# Tuning a minibinder against the copper chaperone PCu(A)C

The target is PCu(A)C, a copper chaperone from Oxalobacteraceae bacteria, possibly just one domain of the full protein.

Target sequence: MSLRSVSLFFCALAISVSAHAHEYTVGALHIGHPHARATVPGQPSGGAFLSIENTGKDADKLISVSTPAAKSAEIHTMSMDGNVMKMREVGEIALAPAATVDMKPGNGYHIMLIGLTQPLKAGDKFPLTLTFQKAGKIEVSVSVTDMSGKSPEAMHQH

The starting binder has 65 residues: QSEEEIIEAIKNGRGESPFLNTLVLEHPDRVEILRAYYSDDGRYLIVIWEFDGRRFTLDQELPKQ

Predicted structure:
Amino acid sequence: MSLRSVSLFFCALAISVSAHAHEYTVGALHIGHPHARATVPGQPSGGAFLSIENTGKDADKLISVSTPAAKSAEIHTMSMDGNVMKMREVGEIALAPAATVDMKPGNGYHIMLIGLTQPLKAGDKFPLTLTFQKAGKIEVSVSVTDMSGKSPEAMHQH
Amino acid sequence: QSEEEIIEAIKNGRGESPFLNTLVLEHPDRVEILRAYYSDDGRYLIVIWEFDGRRFTLDQELPKQ
Repeated sequence: MSLRSVSLFFCALAISVSAHAHEYTVGALHIGHPHARATVPGQPSGGAFLSIENTGKDADKLISVSTPAAKSAEIHTMSMDGNVMKMREVGEIALAPAATVDMKPGNGYHIMLIGLTQPLKAGDKFPLTLTFQKAGKIEVSVSVTDMSGKSPEAMHQH
Repeated sequence: QSEEEIIEAIKNGRGESPFLNTLVLEHPDRVEILRAYYSDDGRYLIVIWEFDGRRFTLDQELPKQ
């Protein structure tokens, strides 16, 4: 058995464990890949992103978010009216049965972190509490990533 | 605070929009900020900007705090 074969087997096992450790479950809701972009010093607000899959037969809602990393946190959405991009706080995210909400920079939902207590540095982690109407509360660990992000092709409509 | 100061803050990723902050830091040569101002009631940030020459308007609701 070659050394590369043993290393690949070991890496595959470690990767599988890490992938499962970064997914959270509360009731029938699966929360994946909670992350935030690094910020520069003096940046007043940050953005956090995650996915929520409702694998159950009952609808639920994300009704609030909170974190000690900021003075407050809000659920925001982006909408387009022609070339006008409107960013607005919403009170909740509906989670229909079998639906997946995948938060991304640009179009759709994101979590706005308001009044950051410290800059978010790549490699840092911070707690974020999600409150669901039916499933209750869960705390997830948000991983701060570097500034390498997607191009604005995600803003391209049509 | 002058419009030039607001624009400069946005260009350096220190504006009120996490979306624009990320975009200008990742793609500084592709983003141009043309106008930036607060609404009269201070509830909104309005930014007129371009990406690869295509014009957009950001209308960002600000935190009530």

The target's site includes an exposed strand edge around M85 and M87, a neighboring surface at G46 and G47, and the charged R37 and R88. The binder pairs its third strand with that edge and lays its second helix alongside. All structures and binding effects here are computed, not measured.

Each mutant is compared with the parent, the best design so far. Mutated positions belong to the binder, and the residues they touch belong to the target.

## 1. Positions 25, 57 and 60

The mutations are L to W at position 25, T to V at 57 and Q to I at 60. L25 touches M147, T57 pairs its backbone with N83 and M85, and Q60 rests on M87.

Predicted binding is greatly weakened relative to the parent. The mutant has no reliable docked arrangement, so the cause is unclear.

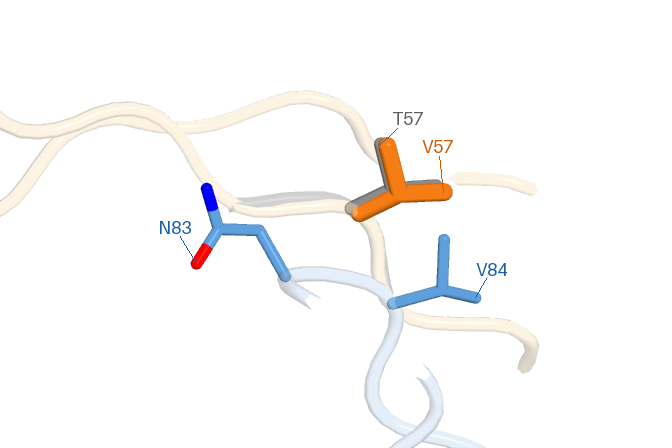
T to V at 57, overlaid on the parent's pose near N83 and V84, with the old side chain gray, the new orange and target residues blue. Only one of the repeated predictions is pictured each time, with dashes for its possible hydrogen bonds; a bond that most other predictions lack is treated as absent in the text.

## 2. Positions 19, 21 and 26

This mutant has F to I at position 19, N to T at 21 and E to D at 26. F19 touches M85 and M87, N21 meets Q43, and E26 forms a salt bridge with R37.

Carrying these, the binder should attach about as firmly, by prediction. I19 keeps M87, T21 keeps Q43, and D26 trades the bridge for a hydrogen bond to G149's backbone. New contacts may offset the losses.

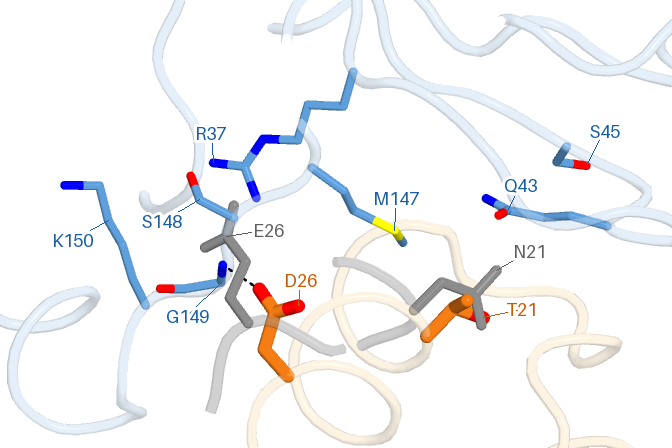
E to D at 26 and N to T at 21, with target R37, Q43 and G149.

## 3. Positions 26 and 58

Next come E to K at position 26, R37's partner, and L to F at 58, which lies against M85 and M87.

These lower predicted affinity sharply. F58 keeps both methionines, while K26 puts a positive charge beside R37. Repulsion is plausible, though the bulkier ring may contribute.

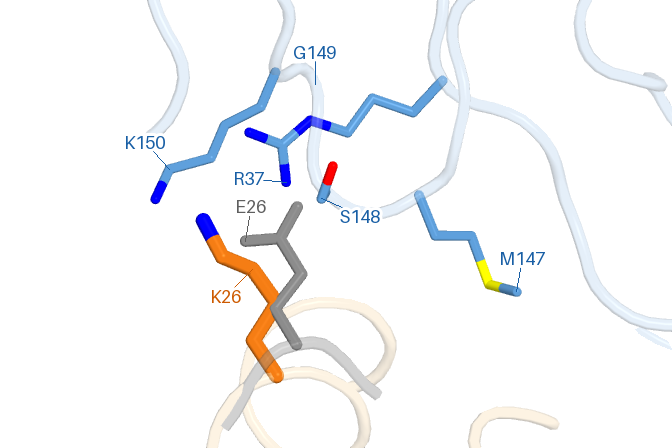
E to K at 26, with target R37 and M147.

## 4. Positions 16 and 56

We have E to Q at position 16, which grazes P44, S45 and M112, and F to Y at 56, which touches M80.

The model expects binding to hold. Q16 only brushes M112, and Y56 shifts to N83, P152 and H156, apparently an even trade.

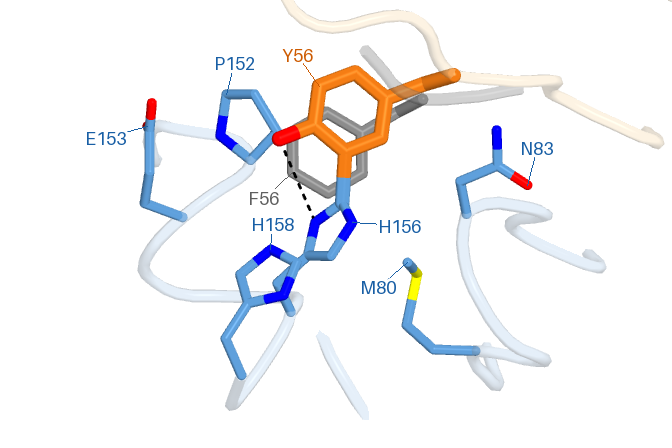
F to Y at 56, with target M80, N83, P152 and H156.

## 5. Positions 16 and 44

Here it is E to L at the lightly engaged position 16, and Y to Q at 44, which leans on R88.

The computed call is essentially no change. L16 packs against M112 and its backbone bonds to S45, while Q44 loses steady contact. Gains and losses may cancel.

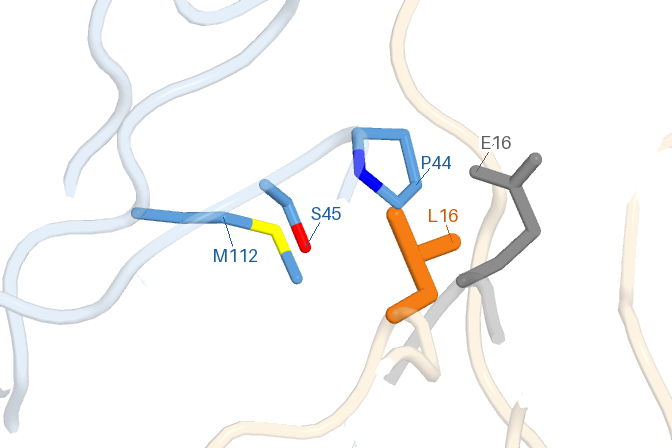
E to L at 16, with target P44, S45 and M112.

## 6. Positions 51, 59 and 65

The mutations are F to I at position 51, D to Y at 59 and Q to K at 65. F51 grazes P152 and Q65 grazes S72. D59 pairs with the target strand and forms a salt bridge with R88.

The binder is predicted to attach with similar firmness. I51 and K65 make no lasting contact. Y59 loses the bridge but keeps the pairing and packs against V84 and K86, suggesting the charge is replaceable.

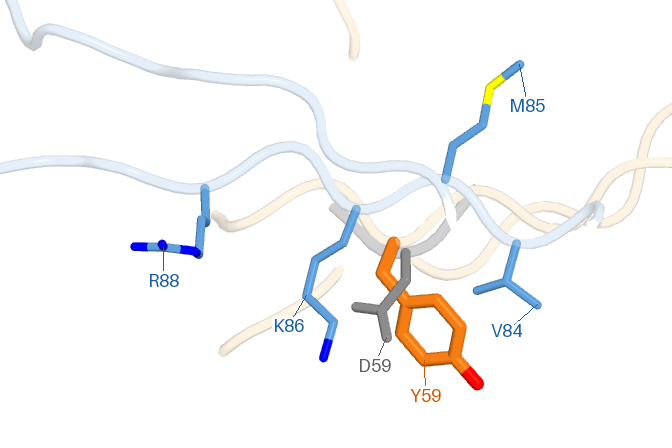
D to Y at 59, with target V84, K86 and R88.

## 7. Positions 14, 25 and 56

This mutant carries R to Y at position 14, L to M at 25 and F to W at 56. R14 hydrogen-bonds to P41's backbone, L25 touches M147, and F56 touches M80.

Modelled affinity stays about level. Y14 loses the bond, M25 moves to V40, and W56 spreads from M80 to P152 and H156. A wider footprint brings no evident net gain.

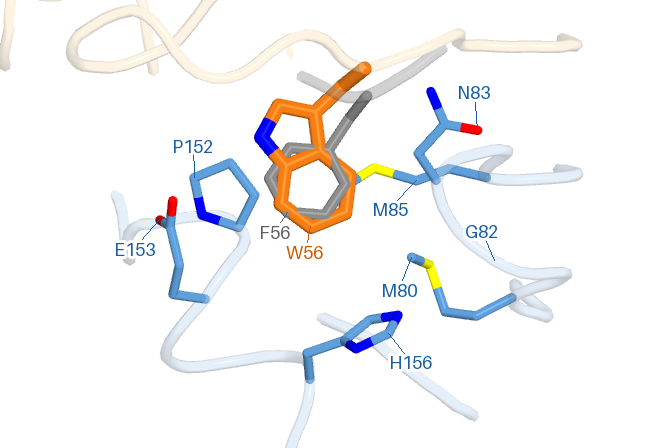
F to W at 56, with target M80, P152 and H156.

## 8. Positions 44, 57 and 60

Now come Y to Q at position 44, T to M at 57 and Q to I at 60. The old side chains touch R88, V84 and M87, respectively.

The model expects binding to fall steeply and finds no convincing complex. Q44 is tolerated in mutant 5, so suspicion falls on 57 and 60, both also changed in mutant 1.

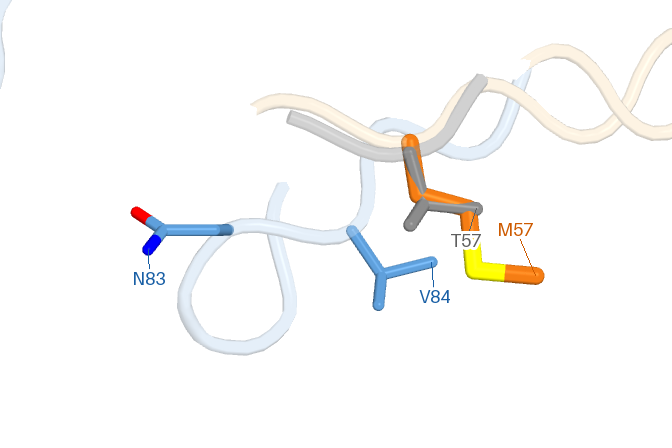
T to M at 57, overlaid on the parent's pose near target N83 and V84.

## 9. Positions 18, 56 and 59

The mutations are P to Q at position 18, F to M at 56 and D to N at 59. P18 covers S45, G46 and M112, F56 touches M80, and D59 bridges to R88.

Predicted binding comes out weaker. Q18 lies on G46 and G47, M56 meets N83, and N59 keeps hydrogen bonds to R88. Since mutant 6 tolerates losing that bridge, a polar amide over the glycines may be the cost.

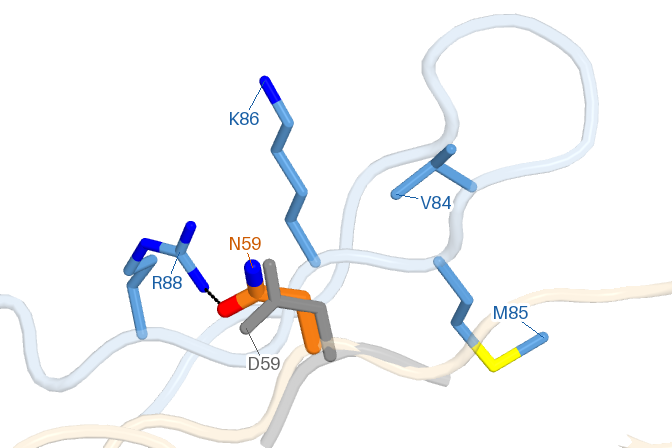
D to N at 59, with target K86 and R88.

## 10. Positions 19 and 21

We have F to I at position 19, which sits on M85 and M87, and N to F at 21, beside Q43.

The modelled grip is about equally firm. I19 retains M87, and F21 adds V40. Both positions seem to accept some variety.

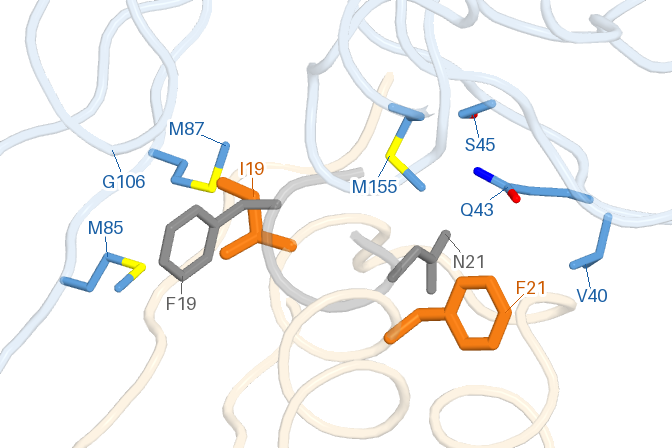
F to I at 19 and N to F at 21, with target V40, Q43 and M87.

## 11. Positions 26 and 44

These mutations are E to Q at position 26 and Y to S at 44, whose old side chains meet R37 and R88, respectively.

They leave predicted affinity roughly unchanged. Q26 hydrogen-bonds to M147's backbone, and S44 only skims R88. Neither original interaction looks essential.

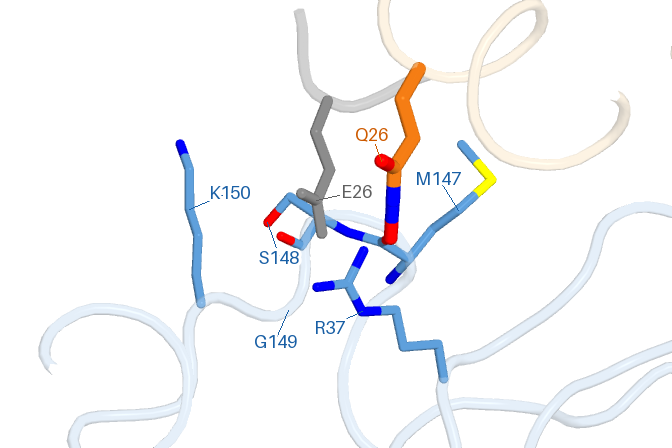
E to Q at 26, with target R37, M147 and S148.

## 12. Positions 18 and 56

This mutant combines P to F at position 18, over S45, G46 and M112, with F to M at 56, against M80.

The model expects binding to rise, and this becomes the parent. F18 covers G46 and G47 and reaches F49 and H110, while M56 meets N83. Glycines leave room for a flat ring to lie against the backbone. M56 also appears in mutant 9, so F18 is the likelier contributor, though it is never tested alone.

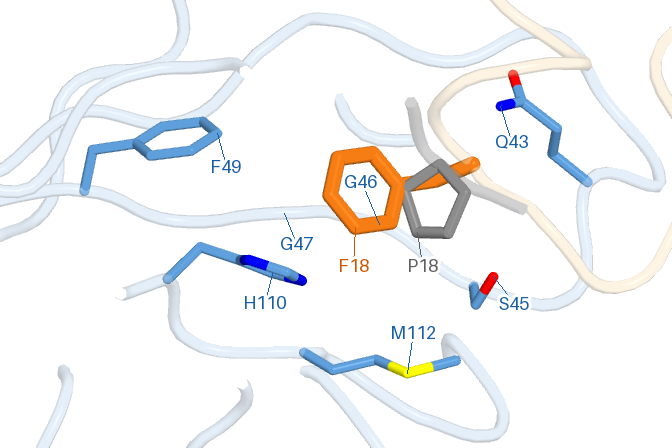
P to F at 18, with target G46, G47, F49 and H110.

## 13. Positions 22, 26 and 49

Next are T to E at position 22, E to Q at 26 and W to F at 49. T22 grazes R37 and M147, E26 now touches only M147, and W49 skims M85.

Predicted binding improves, and all three carry forward into a new parent. E22 forms a salt bridge with R37, Q26 stays on M147, and F49 settles against M85. Both charge pairing and nonpolar packing could help.

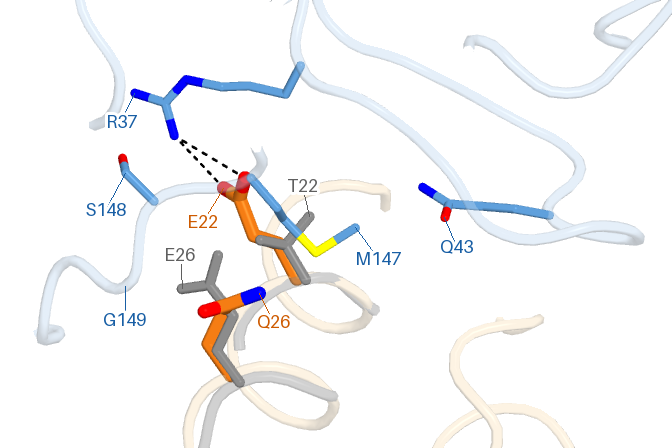
T to E at 22 and E to Q at 26, with target R37 and M147.

## 14. Positions 14, 60 and 61

The mutations are R to Y at position 14, Q to Y at 60 and E to R at 61. R14 and E61 hydrogen-bond to the backbones of P41 and E89, and Q60 touches M87.

The binder is predicted to attach less firmly. Y60 adds M112, but both hydrogen bonds disappear, and R61 sits against positive R88. Y14 is tolerated in mutant 7, which points toward the strand mutations.

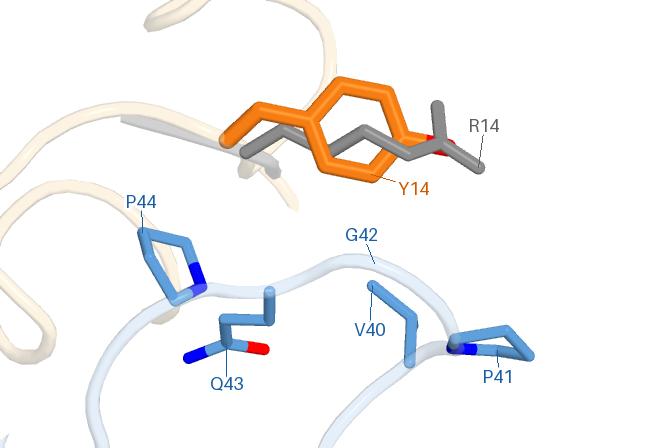
R to Y at 14, with target P41 and G42.

## 15. Positions 23, 27 and 57

Here we have L to H at position 23, H to Q at 27 and T to N at 57. Of these, only T57 steadily touches the target, at N83, V84 and M85.

These reduce computed affinity. H23 reaches P152 and M155, Q27 stays clear, and N57 keeps the pairing. The contacts don't explain the drop.

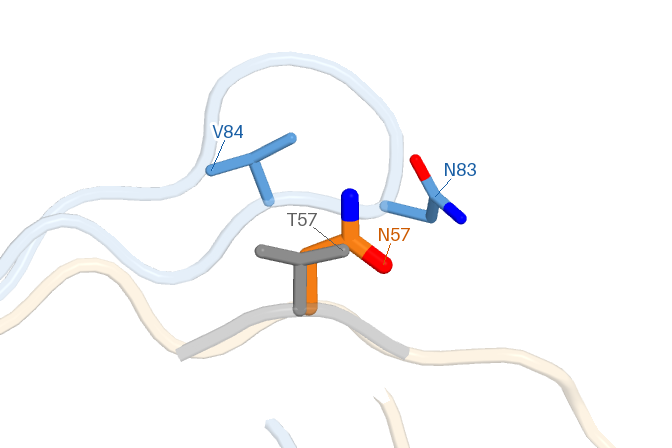
T to N at 57, with target N83 and V84.

## 16. Positions 13, 18 and 22

This mutant has G to N at position 13, F to Y at 18 and E to R at 22. G13 grazes V40 and Q43, F18 covers the glycines, and E22 bridges to R37.

The model expects binding to fall. N13 stays peripheral, Y18 loses F49 and H110, and R22 faces R37. Poorer ring placement and repulsion are both plausible.

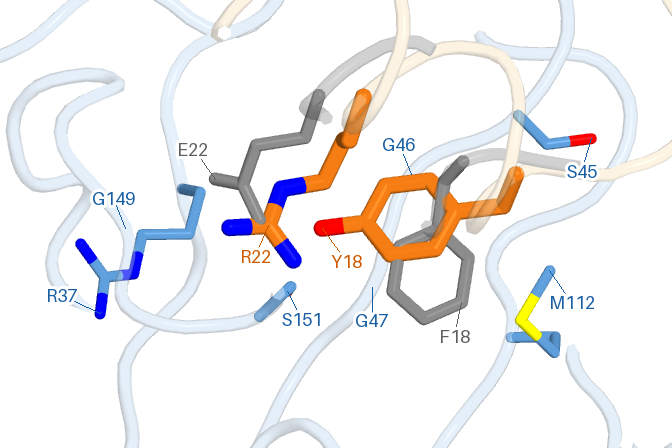
F to Y at 18 and E to R at 22, with target R37, G46 and G47.

## 17. Positions 19, 55 and 60

The mutations are F to H at position 19, R to H at 55 and Q to T at 60. F19 touches M85 and M87, R55's backbone bonds to N83, and Q60 rests on M87.

Predicted binding is much weaker. H19 touches M87 and H110, H55 loses its bond, and T60 hardly reaches M87. Thinner, more polar cover over the methionines may be responsible.

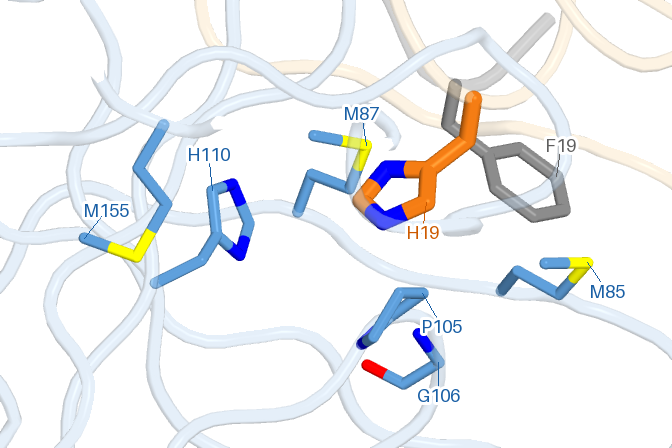
F to H at 19, with target M85, M87 and H110.

## What this target wants

The best design is mutant 13, which keeps mutant 12's mutations and is predicted to bind far better than the start.

Final sequence: QSEEEIIEAIKNGRGESFFLNELVLQHPDRVEILRAYYSDDGRYLIVIFEFDGRRMTLDQELPKQ

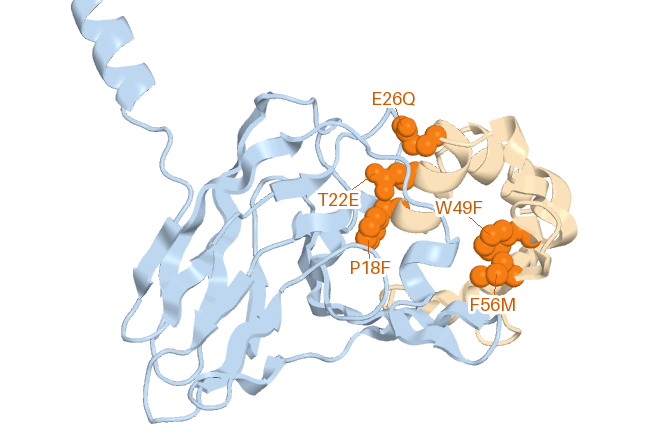
The final complex, with the target pale blue, the binder pale orange and mutated side chains as orange spheres.

The predictions favor backbone pairing from binder positions 57, 59 and 61 to target N83, M85 and M87, with nonpolar side chains at 19, 49 and 58 covering the methionines. They favor phenylalanine at 18 over the target's glycines and glutamate at 22 beside R37, although each arrives with other mutations. Binder positions 16, 21, 44 and 56 look more permissive.

They argue against positive charge at 22 or 26, near R37, and against replacing T57 or Q60. Every mutant altering either of those two fares worse, though none isolates the cause.